A helical minibinder on a mannose-6-phosphate isomerase domain

A tyrosine on one of the target's strands stood out at this site, touched by both of the binder's contact helices. The target was a mannose-6-phosphate isomerase type II C-terminal domain-containing protein, and the binder had 64 residues. All the complexes were models, and every binding outcome was a prediction drawn from them rather than a measurement.

Target sequence: MNVDSNEKVDRPWGYYINLYGDNNSGYRVKKIVVNVKGKLSLQSHDHRVEHWIIVKGEGRVIVGENCFSVGKGIHIYIPKKALHRIENIGEEDLELIETQIGDYLGEDDIIRYEDIYNRI

Starting binder: QLSNKQVAYSVVFILKMFAKYKIEDEKNGNGGKGEKFLEKAKKKFSKDKKMAKIVEILIKVLLQ

Predicted starting complex, target first:
Amino acid sequence: MNVDSNEKVDRPWGYYINLYGDNNSGYRVKKIVVNVKGKLSLQSHDHRVEHWIIVKGEGRVIVGENCFSVGKGIHIYIPKKALHRIENIGEEDLELIETQIGDYLGEDDIIRYEDIYNRI
Amino acid sequence: QLSNKQVAYSVVFILKMFAKYKIEDEKNGNGGKGEKFLEKAKKKFSKDKKMAKIVEILIKVLLQ
């Protein structure tokens, strides 16, 4: 059924699927799948907050100065401008739903950093 | 119709509850609480066009 399909966007760490919303709706919802040992780049964004809900697997999360482990059912809030990253530390795909909320949700709001937390 | 902010927070709420029920289902050997919760969410939000579409998408993505 082609009307229900959303296209995967492949990345070296896994993939995501845009589920709903756009730059002008004030929110966007994505499913993010992180392969075993996959790690997203450390990022921040100025104009949006993010809510991450873990639905499968185990991860290690950085938000600001905090680094902690998460599993199914855990909610992570990412404020505007906060450094954040998630890494799969489990033995299966890590799956989360990301809800972006803000006045501007364009991809050019992403600031990527060197991994200043390699020593973890 | 719900505002965009109300839609966004409703999505976050639905996801939090689904994830918790999924944990309970796995502990109890497959009770189906996550699926039942999503069907209740579908019914609860059926009158809001944006939420109805989003909940249908979430059901397809989370229960596949």

That tyrosine was Tyr27. It belonged to a largely hydrophobic sheet surface that included Leu19, Tyr20, Ile53, Val55, Ile97 and Thr99, with Ser25 and Lys72 in adjoining loops. The binder laid its first and third helices on this surface. Each new design carried swaps in the binder and was compared with the best so far, the working design.

The first swap was Ile57→Glu, at a third-helix residue that rested on the target's Leu19. Relative to the working design, the result was predicted to bind worse. The glutamate only grazed the leucine, and a carboxylate was probably a poor cover for that greasy side chain.

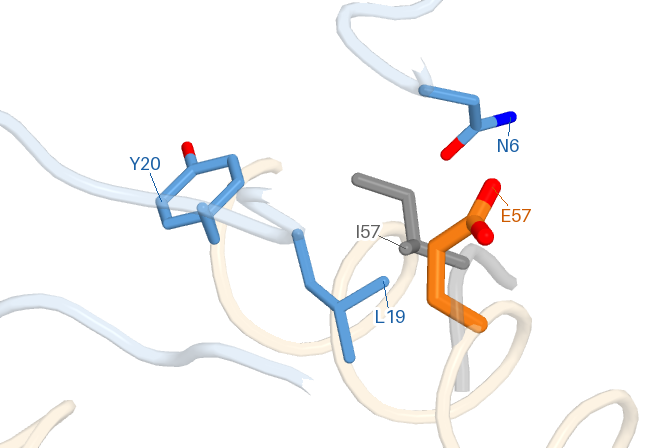
Ile57→Glu near the target's Asn6, Leu19 and Tyr20, with the old side chain gray, the new one orange and target residues blue. Only one of the repeated predictions is pictured each time, with dashes for its possible hydrogen bonds; a bond that most other predictions lack is treated as absent in the text.

Next came Asn4→Glu, Lys16→Gln and Val61→Ile. On the target, the asparagine had hydrogen-bonded to the Ser25 backbone and touched Tyr27, the lysine had lain against Ile53 and His75, and the valine against Leu19 and Lys31. The set seemed to hurt predicted binding. Glu4 lost the hydrogen bond, Gln16 kept only His75, and Ile61 traded Lys31 for Ile97. Any of these could have contributed.

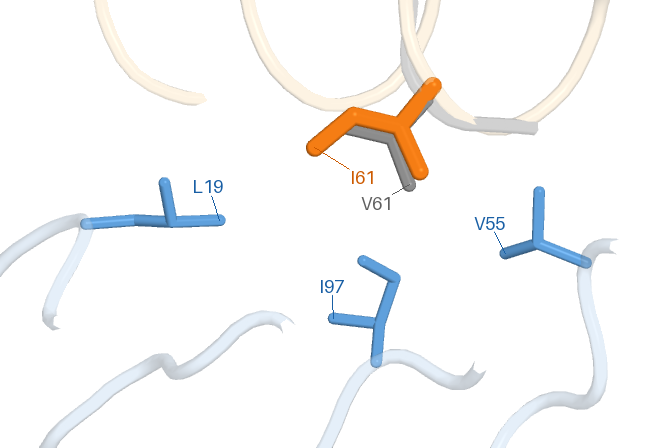
Val61→Ile by the target's Leu19, Val55 and Ile97, with the old binder laid onto the new pose.

Ala19→Lys changed a first-helix residue that just reached the target's Ile53, Ile54 and Gly73. With this swap, computed binding went down sharply, and no reliable pose emerged. There was probably too little room for a long, charged side chain.

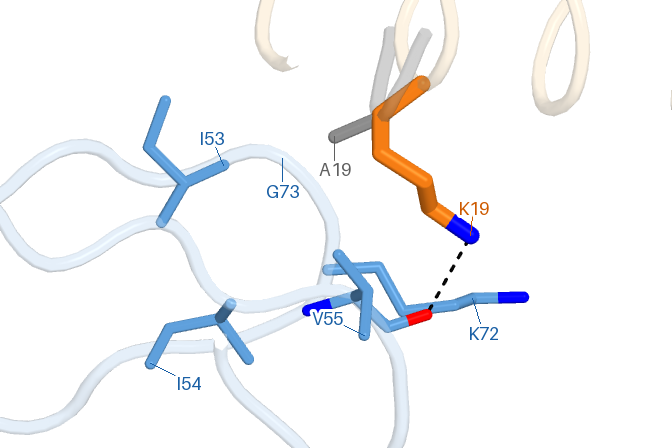
Ala19→Lys beside the target's Ile53, Val55, Lys72 and Gly73.

Leu15→Phe, Ile57→Ser and Leu58→Phe were made together. Leu15 had sat on the target's Ile53 and Ile97, while Ile57 covered its Leu19 and Leu58 brushed it. What the trio did was greatly reduce predicted binding, leaving the complex uncertain. The rings may have crowded the interface, or the serine left a gap.

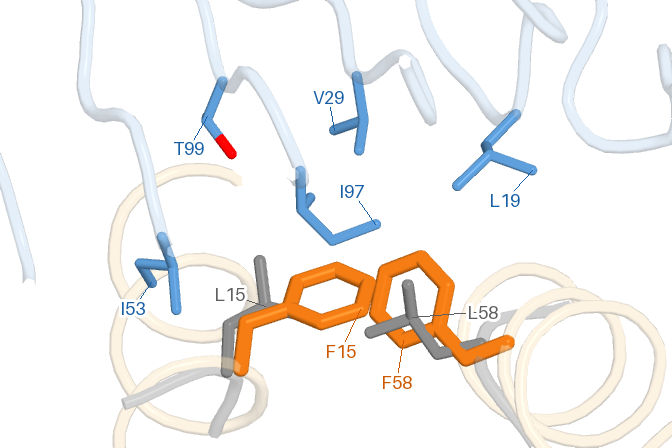
Leu15→Phe and Leu58→Phe among the target's Leu19, Val29, Ile53 and Ile97.

Leu15→His then changed that leucine on the target's Ile53 and Ile97 by itself. It pushed predicted binding steeply downward, with no trustworthy placement of the binder. A flat, polar ring presumably fitted the two isoleucines badly in both shape and chemistry.

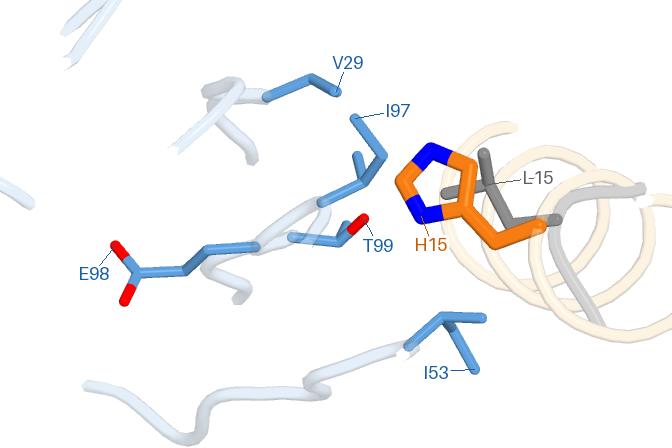
Leu15→His near the target's Ile53, Ile97 and Thr99, with the variant laid onto the earlier pose.

The next design combined Ala8→Asp, Lys50→Gln and Leu58→Arg. The alanine had nestled against the target's Tyr27 and Ile101, the lysine had skimmed Tyr20 and Tyr27, and the leucine had brushed Leu19. For predicted binding, the combination was highly detrimental, and no convincing complex formed. Bringing charges to hydrophobic contacts was a plausible cause, though no swap was isolated.

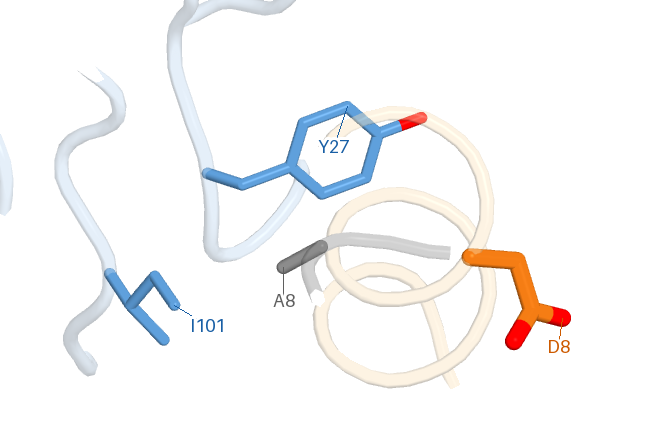
Ala8→Asp by the target's Tyr27 and Ile101, with the variant laid onto the earlier pose.

Leu62→Ser replaced a residue near the end of the third helix that leaned on the target's Val55 and Ile97. This design was expected to bind worse than the working design. The serine scarcely reached Val55 and lost Ile97, apparently too short and polar to cover them.

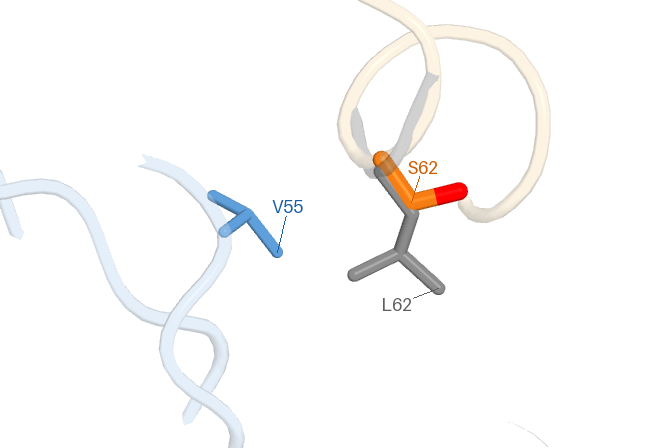
Leu62→Ser at the target's Val55, with the old binder laid onto the new pose.

Glu26→Tyr, Ile54→Val and Leu62→Pro followed. The glutamate had formed a salt bridge with the target's Lys72, the isoleucine had lain against Tyr20 and Tyr27, and the leucine against Val55 and Ile97. Together they seemed to hurt badly in the prediction, which gave no dependable pose. The missing charge, the shorter side chain and a proline in the helix were all suspects.

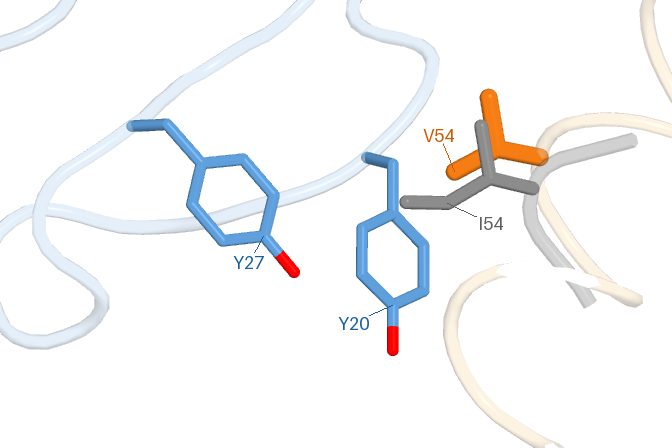
Ile54→Val by the target's Tyr20 and Tyr27, with the variant laid onto the earlier pose.

Val61→Leu lengthened the residue lying on the target's Leu19 and Lys31. With it in place, modelled binding went down. The leucine kept Lys31 and reached Ile97 but left Leu19, while the binder's Lys22 picked up the target's Gly73. The compact valine perhaps fitted better, though the contacts gave no clear explanation.

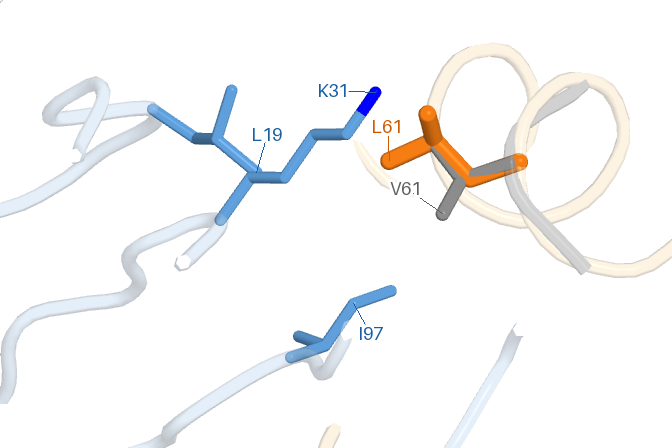
Val61→Leu among the target's Leu19, Lys31 and Ile97, with the old binder laid onto the new pose.

Another design carried Glu26→Gln, Lys60→Ile and Leu62→Ile. Glu26 had paired with the target's Lys72, Lys60 had no stable partner, and Leu62 had covered Val55 and Ile97. Their effect was to reduce predicted binding. Gln26 still touched Lys72 but could not form a salt bridge, and neither isoleucine held a contact. The losses at positions 26 and 62 were the likelier causes.

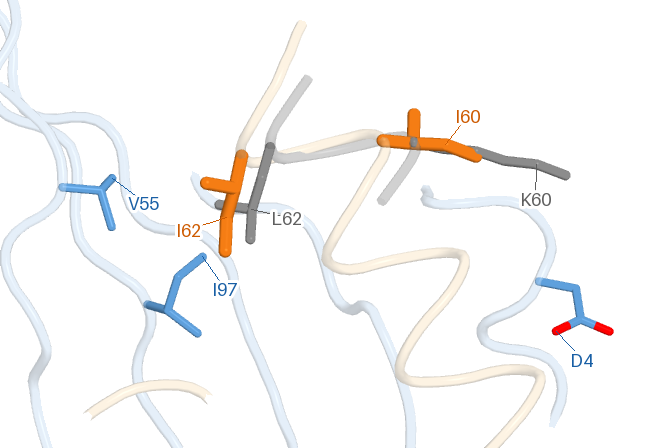
Leu62→Ile and Lys60→Ile with the target's Asp4, Val55 and Ile97.

Ile23→Glu, Lys50→Glu and Leu58→Met altered a residue resting on the target's Lys72, one skimming Tyr20 and Tyr27, and one brushing Leu19. They pushed computed binding downward. Glu50 hydrogen-bonded to both tyrosines, but Glu23 hardly met Lys72 and Met58 had no lasting contact. The new hydrogen bonds apparently did not make up for the rest.

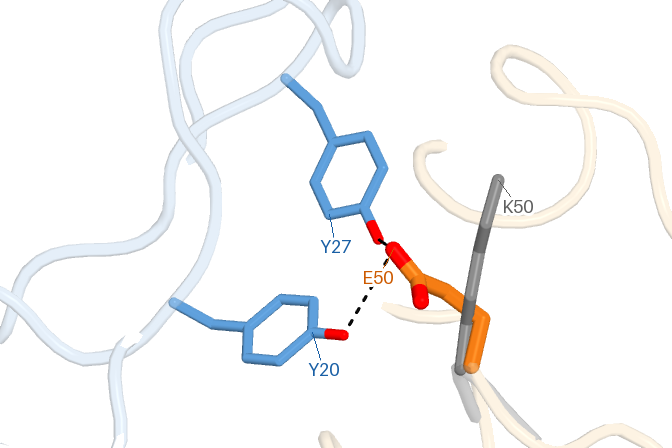
Lys50→Glu beside the target's Tyr20 and Tyr27.

Val7→Phe, Tyr9→Arg and Glu26→Gly all fell in the first helix. The valine had sat on the target's Tyr27, the tyrosine had grazed His51 and Ile101, and the glutamate had paired with Lys72. As far as predicted binding went, this was severely detrimental, and the binder had no clear placement. Crowding at Tyr27 or loss of the salt bridge might have contributed.

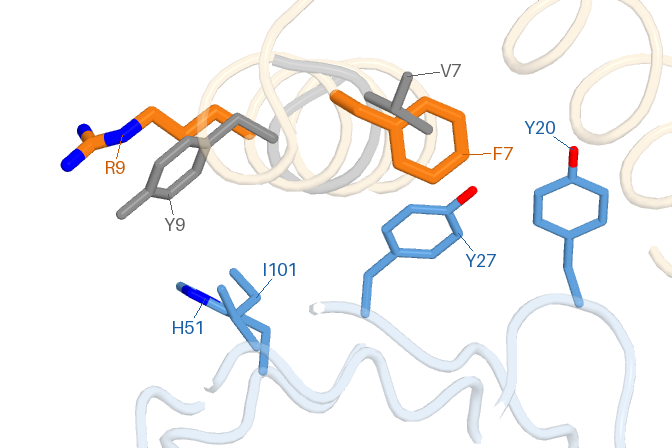
Val7→Phe and Tyr9→Arg near the target's Tyr20, Tyr27, His51 and Ile101.

Lys60→Tyr changed a third-helix residue with no persistent target contact. The predicted binding was about the same as for the working design, which was kept. The tyrosine found no steady partner either, so the position probably lay outside the interface.

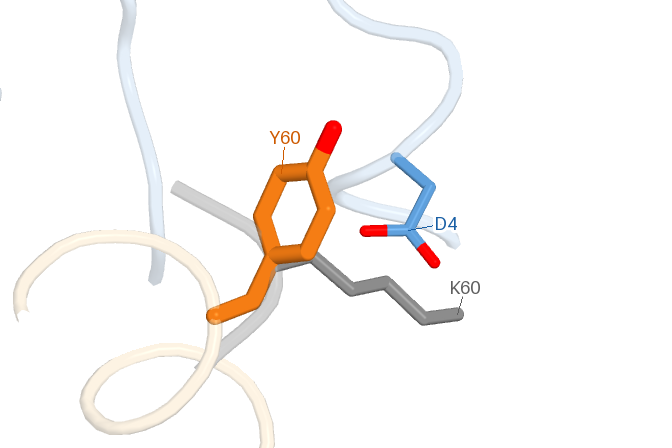
Lys60→Tyr with the target's Asp4.

Leu15→Gln returned to the leucine on the target's Ile53 and Ile97. The swap seemed to hurt modelled binding. Glutamine kept Ile53 and hydrogen-bonded to Thr99, but lost Ile97. Its flexibility may have let it settle where histidine could not, without replacing leucine's hydrophobic packing.

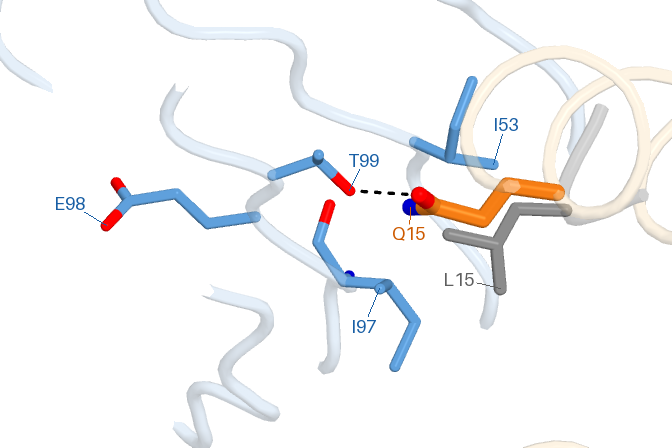
Leu15→Gln among the target's Ile53, Ile97 and Thr99.

Val12→Ala trimmed the first-helix residue seated on the target's His51 and Thr99. Predicted binding went down a long way, and no credible pose remained. Removing the two methyl groups probably left a hollow in the middle of the interface.

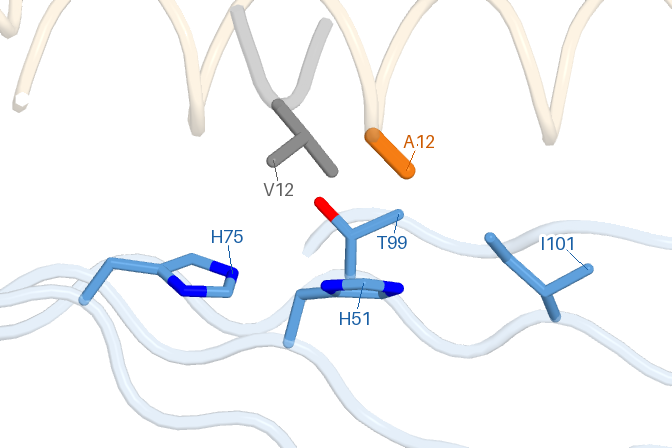
Val12→Ala near the target's His51, His75, Thr99 and Ile101.

Then came Ala8→Gly, Lys16→Arg and Ala19→Val. Ala8 had pressed on the target's Tyr27 and Ile101, Lys16 had lain along Ile53 and His75, and Ala19 had just reached Ile53, Ile54 and Gly73. What these swaps did was greatly boost predicted binding, and all three entered the working design. Gly8 touched the target only lightly, Arg16 kept lysine's partners, Val19 met Lys72 and Gly73, and the binder's Val11 gained Thr99. Glycine may have let the helix settle closer, or arginine stacked better on the histidine, but the credit could not be divided.

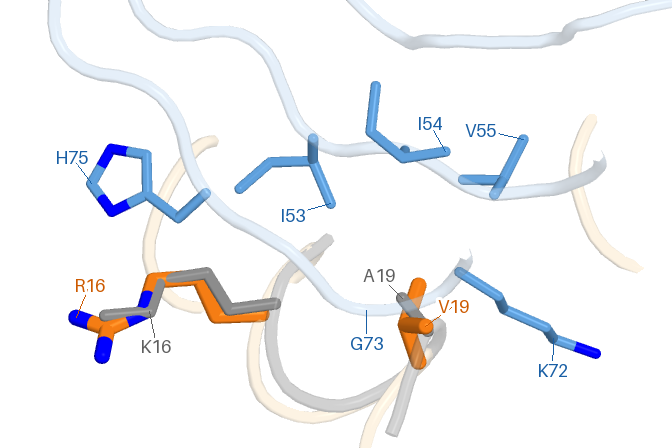
Ala19→Val and Lys16→Arg by the target's Ile53, Lys72, Gly73 and His75.

On that background, Ile54→Thr replaced the residue against the target's Tyr20 and Tyr27. It pushed predicted binding downward. Threonine hydrogen-bonded to Tyr27 but gave up the packing on both rings. The binder's Lys5 gained a salt bridge to the target's Asp103, while its Asn4 lost Tyr27 and its Val11 lost Val29. The polar gains seemed worth less than the lost packing.

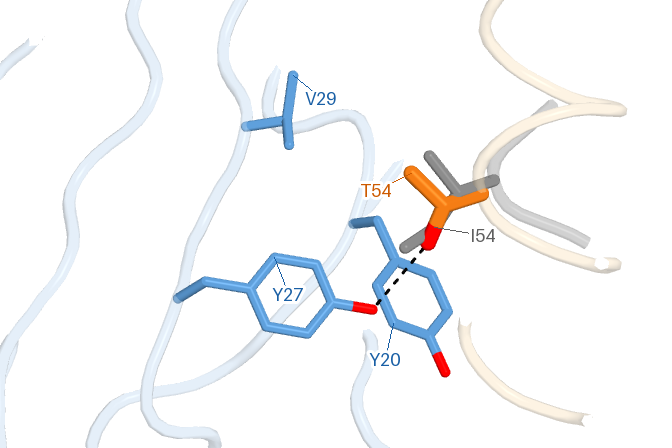
Ile54→Thr by the target's Tyr20, Tyr27 and Val29.

Asn4→Asp, Val19→Leu and Ile23→Glu were tried together. Asn4 had hydrogen-bonded to the target's Ser25 backbone, Val19 had touched Lys72 and Gly73, and Ile23 had rested on Lys72. For computed binding they were strongly detrimental. Asp4 stayed in place without the hydrogen bond, Leu at position 19 kept only Gly73, Glu23 lost contact, and the binder's Val11 left Thr99. The missing amide donor, extra bulk and lost packing could each have mattered.

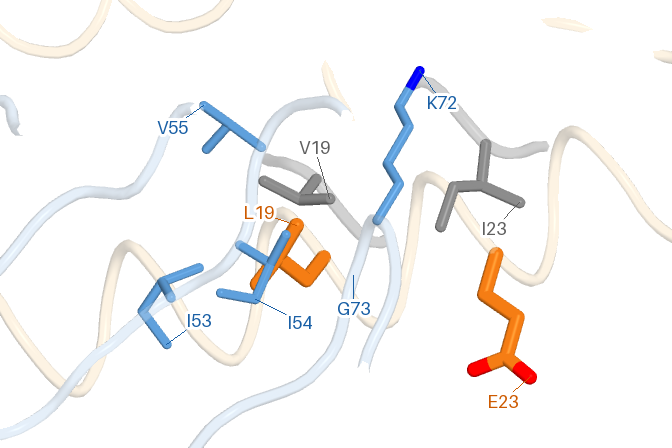
Val19→Leu and Ile23→Glu near the target's Ile53, Val55, Lys72 and Gly73.

Val19→Gly removed the side chain lying against the target's Lys72 and Gly73. Relative to the working design, this one was predicted to bind better, and it was carried forward. The glycine only grazed Gly73, the binder's Ile23 shifted from Lys72 to Gly73, and its Val11 lost Val29. The contacts did not explain the gain, but along with the lysine and leucine designs it suggested that space here was tight. The earlier improvement had perhaps owed little to the valine.

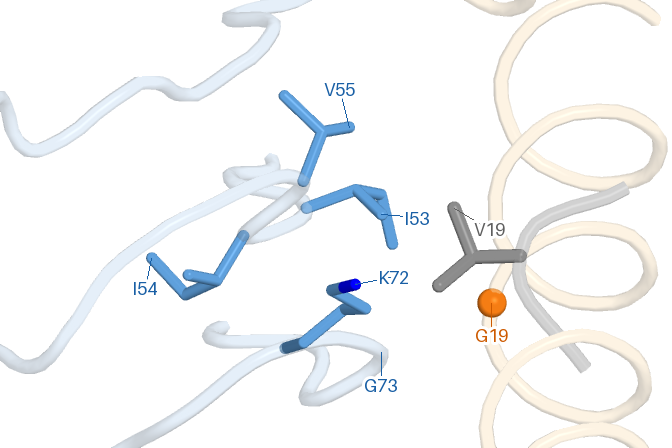
Val19→Gly beside the target's Ile53, Val55, Lys72 and Gly73.

This was the best design overall. It differed from the start by Ala8→Gly, Lys16→Arg and Ala19→Gly, had a confidently modelled interface, and was predicted to bind far better.

Final binder: QLSNKQVGYSVVFILRMFGKYKIEDEKNGNGGKGEKFLEKAKKKFSKDKKMAKIVEILIKVLLQ

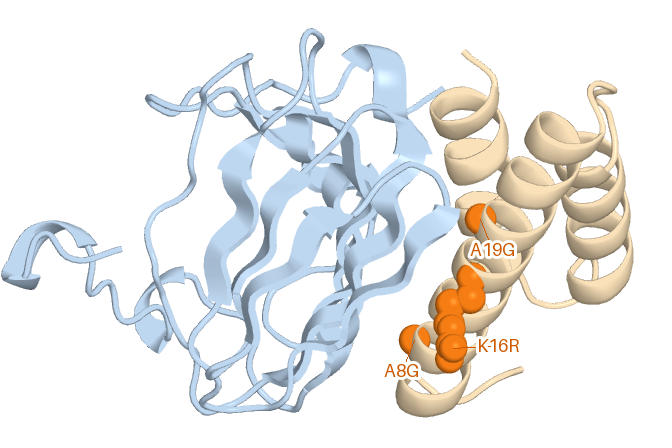
The whole final complex, with the target pale blue, the binder pale orange and the side chains that differ from the start as orange spheres.

For this target, the predictions favored well-fitted aliphatic side chains across the sheet. On the binder's first helix these were Val12, on the target's His51 and Thr99, and Leu15, on its Ile53 and Ile97. On the third they were Ile54 against the target's two tyrosines, Ile57 and Val61 over its Leu19, and Leu62 on its Val55. Binder position 19 did best with no side chain, while position 60 tolerated a very different one.

Evidence from combined swaps was less certain, but it favored glycine at binder position 8 and arginine at 16, beside the target's His75. It also supported keeping the binder's Asn4 for the Ser25 backbone, and its Ile23 and Glu26 for the Lys72 loop. The predictions argued against long side chains at position 19, against shrinking Val12 or enlarging Val61, and against putting polar groups on the hydrophobic contacts, even where they gained a hydrogen bond.